# Mutating a nanobody against a basic patch on a pleckstrin homology domain

An arginine on one of the target's strands offered an approaching binder both a positive charge to pair with and a long side chain to lean on. It belonged to a surface rich in lysines and arginines, interrupted by prolines and a few hydrophobic residues. The target was pleckstrin homology domain-containing family S member 1-like isoform X1, from the loach Misgurnus anguillicaudatus, and the binder was a nanobody. Nothing here was measured experimentally: all structures and binding effects are computational predictions.

Target sequence: MCSKNAAANVEEMHTGFLYKSPPAVLRKNRISWKRRLFVLVKTSDSNFELRYYRNNKKKTLIKSIDVSSITELDCPKNDPFIEWICKAFKCTPSSVLFMKAENPKNKVQREYFFIGETSLEADGWFNALLQVRKTQQKT

Starting nanobody: QVQLVESGGGLVQSGDSLRLSCTASGRTSLINEYGWYRQAPGKRRELVADIFGDDDTDYADSVKGRFTISRDNTKDTVYLQMNSLKPEDTAVYYCNAGNEEEELEYWGKGTQVTVSS

Co-folded model of the target and the binder:
């Protein structure tokens, strides 16, 4: 097992800071993008959650997203919005992730753009999420 | 839909205090965070202080020890107590509120604060 967390009985698969997009009407409002601590956790043999916290103290959990609710995961390029992101954050397209997740209560899709500090960090997150989705689908 | 109305701005002297208020109206039951932002002429809007839930507060370094954010949940109102005001605090102050989990974010129209030397 990769981690022994006696307090929570969960295994942390990946952790790091990402900027997260605001609601769609505010997407081009740089100040509404929030830097959050993301933690991918294994909650059981076949269940994984993407959690994010206000800061690295992990005092305030903002949201937990069941990985099974993720309907799309992509590394988008060649899009005017990605160009805006790269200008606003002074990053490259390879630092940006796109994710759709379905709200289980009403089946509404939510779109997330994440920005890693580097393309290596974004690649790490993409691969971690892809791997746990594949594991969950086989079980 | 939520509407945010700021009040309490004005013209004061350096060293004075002001208290800003922001009252939320409409479908406020999902709001779990409030923030104060400010924008001086020619500058980008910046976070001044925010509060998540009842007591998880954070402040910009330039205002720590002088400004205090607080919330009255019974009135859907957030306050910014501004003490020891300086000319560099001159700005339009904006209320922000929402619930990030629910993808809700709202802005007020702002209130002007001017601190003369």
């Amino acid at each position: 097992m990769c981690s022994k967390n006696a307090a929570a009985n969960v295994e942390e698969m990946h952790t790091g800071f990402l900027y997260k997009s605001p609601p769609a009407v505010l997407r081009k409002n740089r100040i509404s993008w929030k830097r959050r601590l993301f933690v991918l956790v294994k909650t059981s043999d076949s269940n994984f959650e993407l959690r994010y916290y206000r800061n690295n103290k992990k005092k305030t959990l903002i949201k937990s997203i069941d990985v099974s609710s993720i309907t799309e995961l992509d590394c988008p390029k060649n899009d005017p919005f990605i160009e805006w992101i790269c200008k606003a954050f002074k990053c490259t397209p390879s630092s940006v992730l796109f994710m759709k997740a379905e709200n289980p209560k009403n089946k509404v899709q939510r779109e997330y753009f994440f920005i890693g500090e580097t393309s290596l960090e974004a690649d790490g997150w993409f691969n971690a999420l892809l791997q746990v989705r594949k594991t969950q689908q086989k079980t | 839909q939520v509407q945010l109305v700021e009040s309490g701005g004005g013209l004061v002297q350096s060293g004075d205090s002001l208290r800003l208020s922001c009252t939320a109206s409409g479908r406020t039951s999902l709001i779990n965070e409030y923030g104060w932002y400010r924008q001086a002429p020619g500058k980008r809007r910046e976070l001044v202080a925010d509060i998540f839930g009842d007591d998880d507060t954070d402040y910009a370094d330039s205002v720590k020890g002088r400004f205090t954010i607080s919330r009255d949940n019974t009135k859907d109102t957030v306050y910014l107590q501004m003490n020891s005001l300086k000319p560099e605090d001159t700005a339009v102050y904006y209320c922000n509120a929402g619930n990030e989990e629910e993808e809700l974010e709202y802005w007020g129209k702002g209130t002007q604060v001017t601190v003369s030397s």

Residues are numbered sequentially along each chain, not by an antibody scheme. That arginine, target Arg110, initially lay against a run of glutamates in the binder's CDR3. CDR2 faced target Arg54 and Thr60, while framework residues Tyr37 and Trp107 rested on target Ile31.

A script chose the mutations. Each trial was compared with the best design so far, called the reference, and mutation names always refer to the binder.

## Trial 1: E103F

Modeling suggested that, upon E103F, the binder lost affinity for the target. The CDR3 glutamate had packed against target Pro23 and Arg110, and phenylalanine did the same. The ring found no new partner, so the likely cost was losing a negative charge beside the arginine.

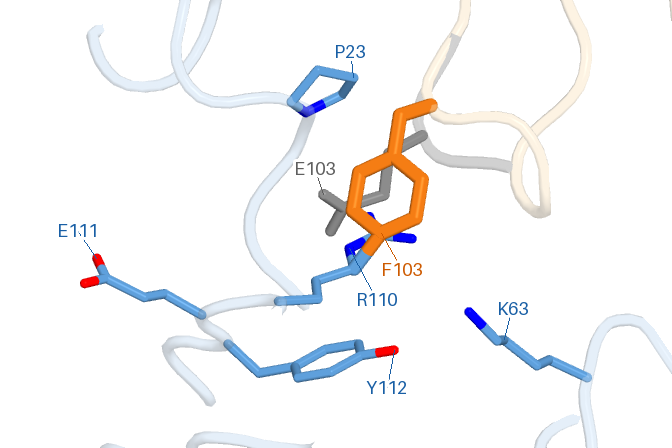
E103F near target Pro23 and Arg110, with the old side chain in gray, the new one in orange and target residues in blue. Each close-up shows one of several predicted models, with close polar atoms joined by dashes; the text counts only contacts that most of the models share.

## Trial 2: E100W

The E100W substitution was predicted to reduce affinity. Glu100, in CDR3, had formed salt bridges with target Lys20 and Arg36 and packed on Lys20 and Ile62. Tryptophan lay against target Pro22, Pro23 and Lys34 instead, apparently a poor exchange for those charge pairs.

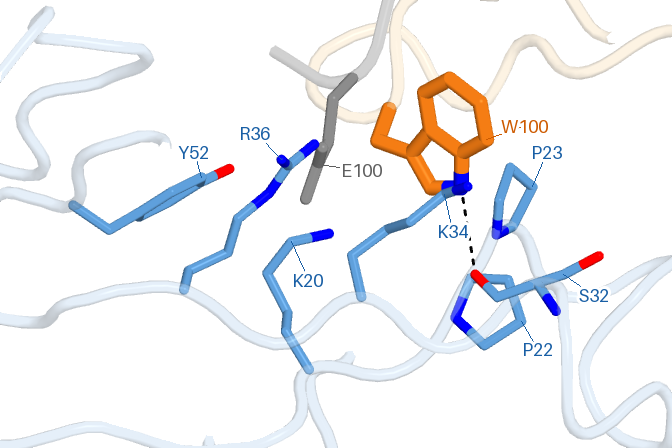
E100W among target Lys20, Pro22, Pro23, Lys34 and Arg36.

## Trial 3: E103D

With E103D, the binder was expected to bind more strongly. Aspartate kept the glutamate's packing on target Pro23 and Arg110 and added a salt bridge to Arg110. Being one carbon shorter probably placed the carboxylate better. This design became the reference.

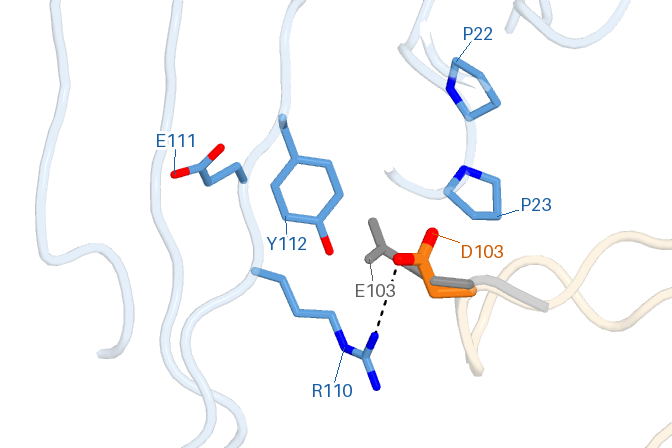
E103D beside target Pro23 and Arg110.

## Trial 4: E101L

The E101L variant probably bound worse, according to the model. In CDR3, leucine preserved the packing on target Lys63 but lost the backbone hydrogen bond to it. Removing an acid near a lysine may also have hurt, and a new salt bridge from binder Glu105 to target Lys34 did not compensate.

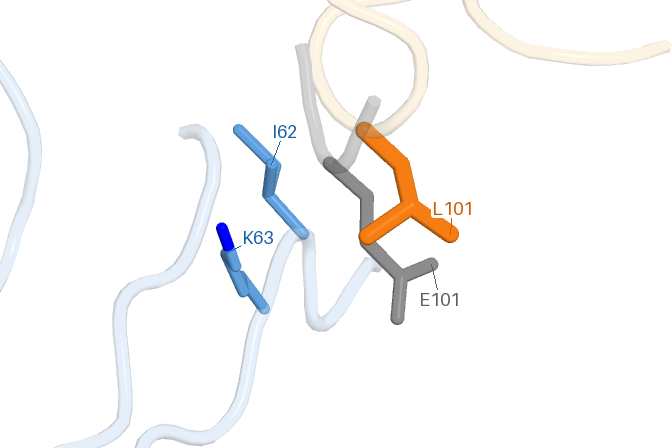
E101L next to target Ile62 and Lys63.

## Trial 5: D55S

Under D55S, the computed interface became stronger. Neither aspartate nor serine at this CDR2 position touched the target steadily, and binder Asp56 stopped packing on target Arg54, so the contacts do not explain the gain. D55S was carried forward.

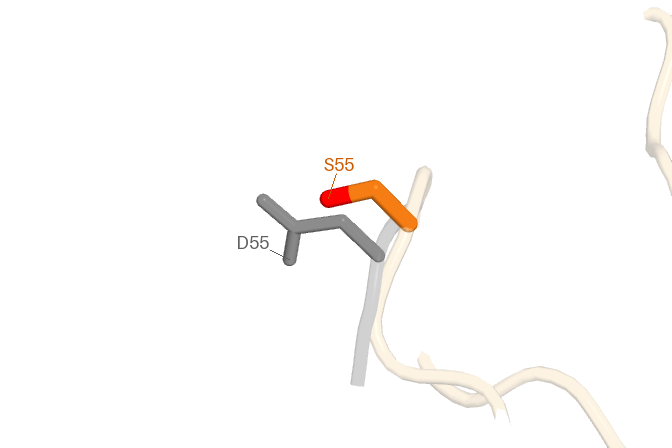
D55S, with no target residue close enough to draw.

## Trial 6: D56Y

D56Y left predicted binding essentially untouched. The CDR2 aspartate had a salt bridge to target Arg54, a hydrogen bond to Thr60 and packing on Lys58, whereas tyrosine only grazed Thr60. Those interactions may have been worth less than they looked, as is common for solvent-exposed pairs. The reference kept Asp56.

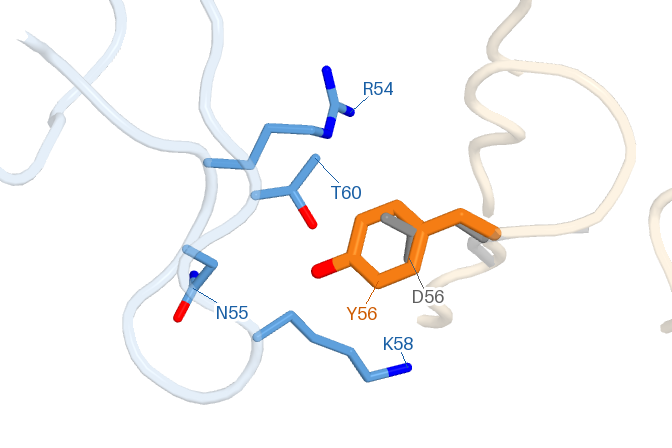
D56Y near target Arg54, Lys58 and Thr60.

## Trial 7: T28V/E102Y

Modeling suggested that, upon T28V/E102Y, the binder gained affinity. Position 28, in CDR1, made no steady contact before or after. In CDR3, Glu102 had only brushed target Lys105, while tyrosine packed against it and made a backbone hydrogen bond to target Asn106. Binder Glu100 also gained a hydrogen bond to target Tyr52, though Glu101 let go of target Lys63.

An aromatic ring suits a lysine's hydrocarbon stem, but neither mutation was tested alone, so the credit belongs to the pair. Both entered the reference.

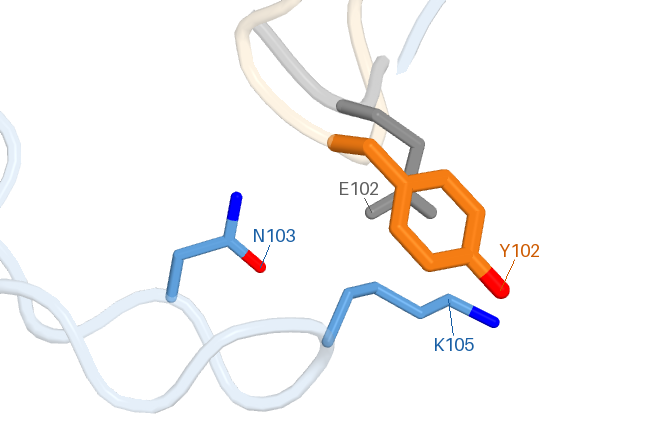
E102Y beside target Asn103 and Lys105.

## Trial 8: D103W

The D103W substitution sharply reduced predicted affinity. By now, binder Asp103 formed salt bridges with target Lys63 and Arg110 and a hydrogen bond with target Asn103. Tryptophan spread across target Pro22, Pro23, Arg110 and Tyr112, but that broad packing apparently could not replace the polar network.

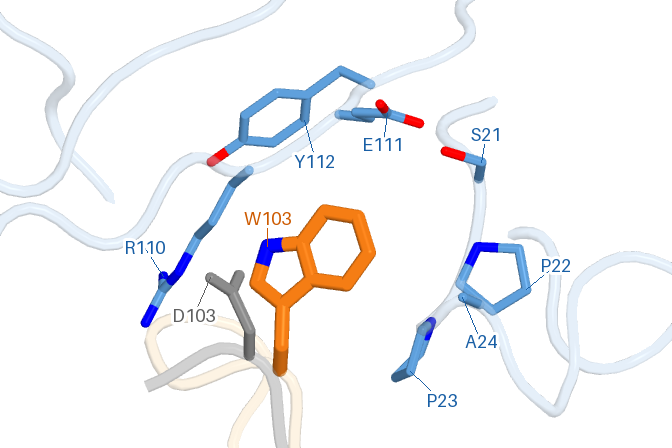
D103W against target Pro22, Pro23, Arg110 and Tyr112.

## Trial 9: L104G

With L104G, the binder was expected to bind far less strongly. Leucine and glycine alike barely reached target Pro23, so direct contact explains little. Binder Tyr102 did lose its backbone hydrogen bond to target Asn106, hinting that flexible glycine loosened a CDR3 shape that leucine had supported.

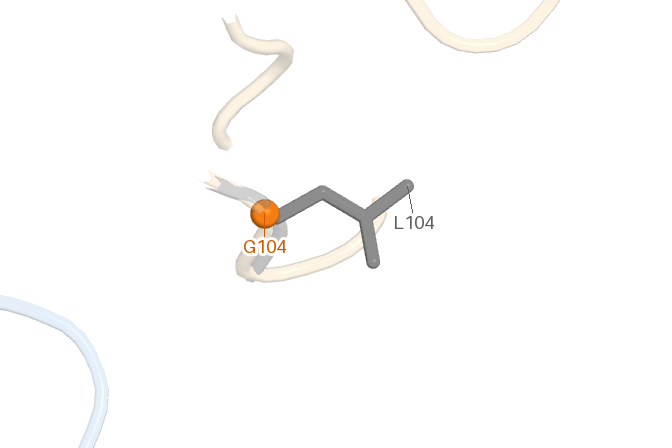
L104G, with no target residue near enough to show.

## Trial 10: D103S

The D103S variant was predicted to bind much worse. Serine gave up the salt bridges to target Lys63 and Arg110 and the hydrogen bond to target Asn103, only skimming Pro23 and Arg110. Since a small polar residue fared poorly as well as a bulky one, the missing charge was the likely common cause.

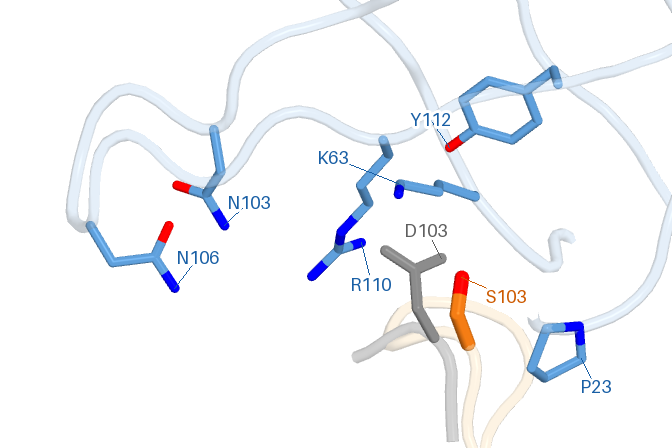
D103S near target Pro23, Lys63, Asn103 and Arg110.

## Trial 11: I51E

Under I51E, the modeled interface became neither stronger nor weaker. This CDR2 isoleucine had scarcely touched target Arg54, and glutamate found no steady partner, although binder Asp56 gained a salt bridge to target Lys58. Extra negative charge alone did not seem to help, and Ile51 stayed.

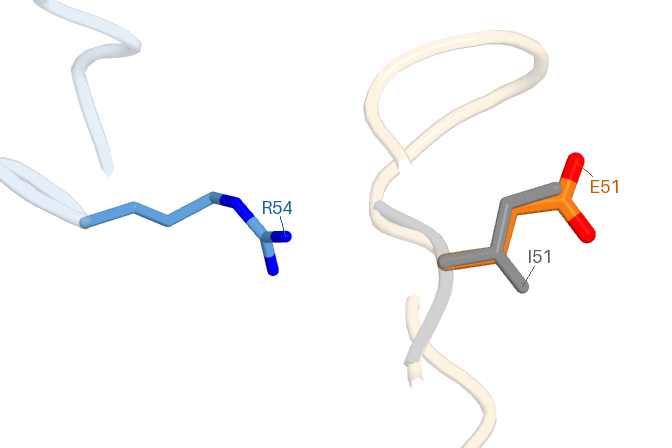
I51E near target Arg54.

## Trial 12: Y102R

Y102R compromised predicted binding. Tyrosine's packing on target Lys105 and backbone hydrogen bond to Asn106 disappeared, and arginine placed a positive charge close to that lysine. Repulsion plausibly added to the cost of the lost contacts.

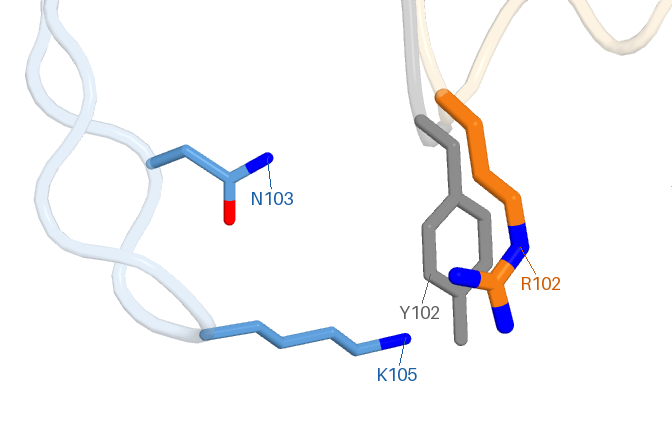
Y102R beside target Asn103 and Lys105.

## Trial 13: T57E/E100T

Modeling suggested that, upon T57E/E100T, the binder lost a great deal of affinity. CDR2 position 57 barely met target Arg54 with either side chain. Thr100 still packed on target Ile62, but lacked the glutamate's salt bridges to Lys20 and Arg36 and hydrogen bonds to Tyr52 and Lys63. Binder Tyr102 lost its contacts too. The change at 100 was the likelier cause, in keeping with E100W, though it was not isolated.

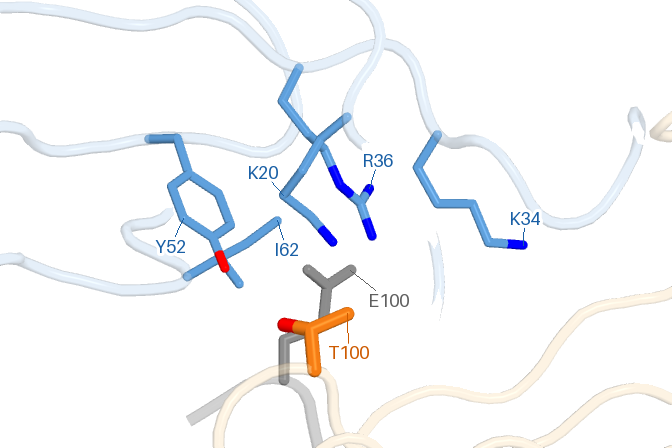
E100T among target Lys20, Arg36, Tyr52 and Ile62.

## Trial 14: D58E

The D58E substitution was computed to be roughly neutral. Aspartate at this CDR2 position had hardly reached target Arg54, while the longer glutamate packed on it, formed a salt bridge with it and hydrogen-bonded to target Asn55. Binder Asp50 and Asp56 already paired with that arginine, so another acid may have been redundant. The reference was unchanged.

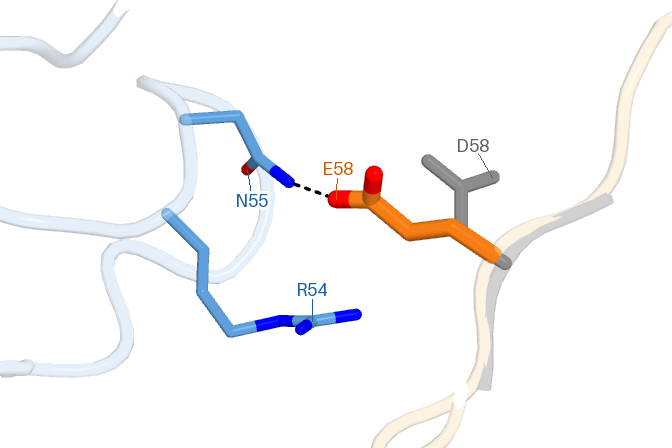
D58E next to target Arg54 and Asn55.

## Trial 15: D50K

With D50K, the binder was expected to bind less strongly. Reversing this CDR2 charge removed the salt bridge to target Arg54, and lysine merely brushed target Lys34. Binder Asp56 also lost its packing and backbone hydrogen bond with Arg54, suggesting that Asp50 had helped hold the arginine in place.

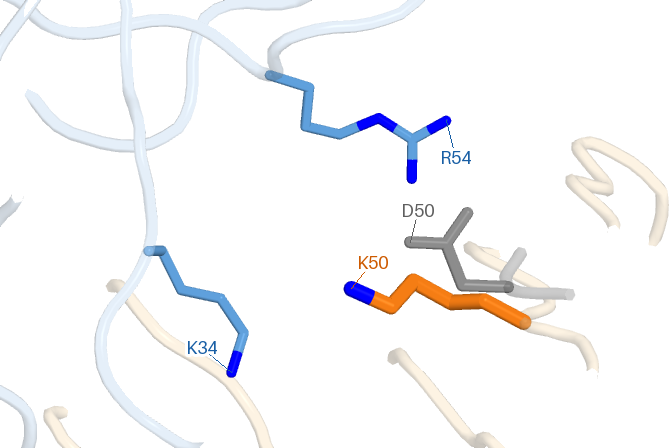
D50K near target Lys34 and Arg54.

## Trial 16: D50W/E100D

The D50W/E100D variant probably bound worse, by the model's estimate. Asp100 reproduced the glutamate's contacts, including the salt bridges to target Lys20 and Arg36. Trp50 traded its salt bridge for packing on target Arg54, Thr60 and Ile62, while binder Phe52 and Asp56 stopped packing on Arg54. That points toward position 50, as D50K did, but the pair cannot be separated.

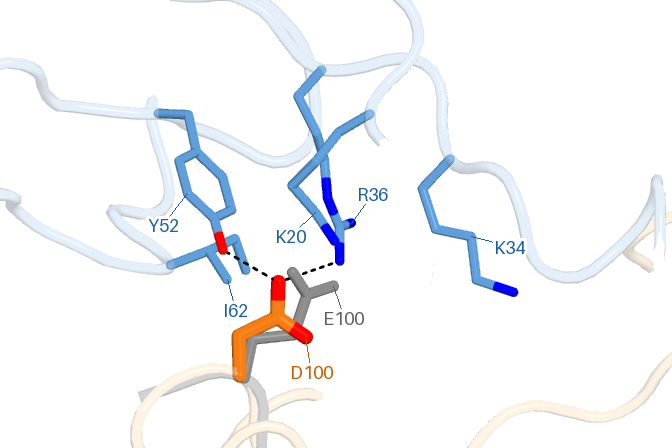
E100D among target Lys20, Arg36, Tyr52 and Ile62.

## Trial 17: D103F

Under D103F, the predicted interface became far weaker. Phenylalanine packed on target Arg110 and Tyr112 but could not keep the polar links to target Lys63, Asn103 and Arg110. The drop was larger than for E103F, plausibly because the aspartate had more to lose than the original glutamate.

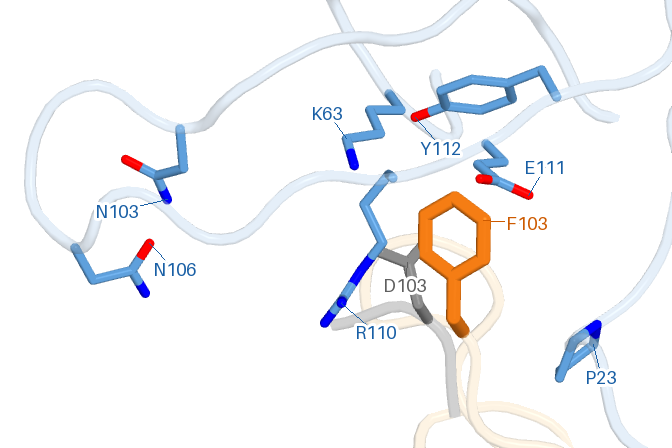
D103F near target Lys63, Asn103, Arg110 and Tyr112.

## Trial 18: Y102S/L104F

Y102S/L104F impaired binding in the model. Serine lost tyrosine's contacts with target Lys105 and Asn106, and Phe104, like leucine, only grazed target Pro23. Between them, binder Asp103 lost its links to target Lys63 and Asn103. Either mutation could have unsettled this stretch of CDR3.

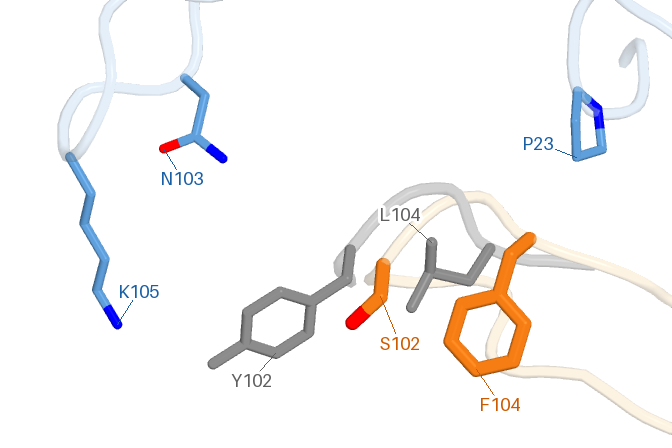
Y102S/L104F near target Pro23, Asn103 and Lys105.

## The resulting design

The best design was the reference established in trial 7, carrying T28V/D55S/E102Y/E103D. It had a confidently modeled interface and was predicted to bind far better than the starting nanobody.

Final nanobody: QVQLVESGGGLVQSGDSLRLSCTASGRVSLINEYGWYRQAPGKRRELVADIFGDSDTDYADSVKGRFTISRDNTKDTVYLQMNSLKPEDTAVYYCNAGNEEYDLEYWGKGTQVTVSS

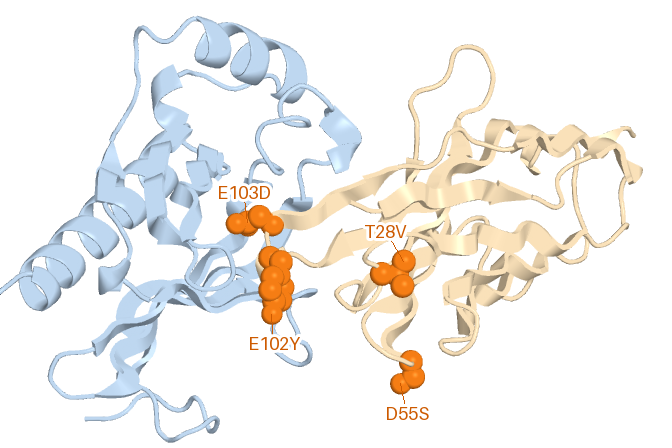
The final complex, with the target in pale blue, the binder in pale orange and side chains that differ from the start as orange spheres.

## What this target wants from a binder

The predictions favored precisely placed acids. Binder position 103 did best as aspartate, between target Lys63 and Arg110. Position 100 favored a carboxylate facing target Lys20 and Arg36, with glutamate the best-supported choice. Asp50, paired with target Arg54, and Glu101 were also worth keeping.

Around those charges, the favored design had tyrosine at 102 against target Lys105, and leucine at 104, perhaps to support the loop. Serine at 55 helped for reasons the contacts left unclear, and Val28 was never judged alone. Binder Tyr37, Phe52, Glu105 and Trp107 also lined the interface but were not varied.

The predictions disfavored replacing the key acids with aromatic or small neutral residues, putting positive charge at 50 or 102, and placing glycine at 104. Positions 51, 56 and 58 tolerated the changes tried, and even a new salt bridge from 58 brought no clear predicted gain.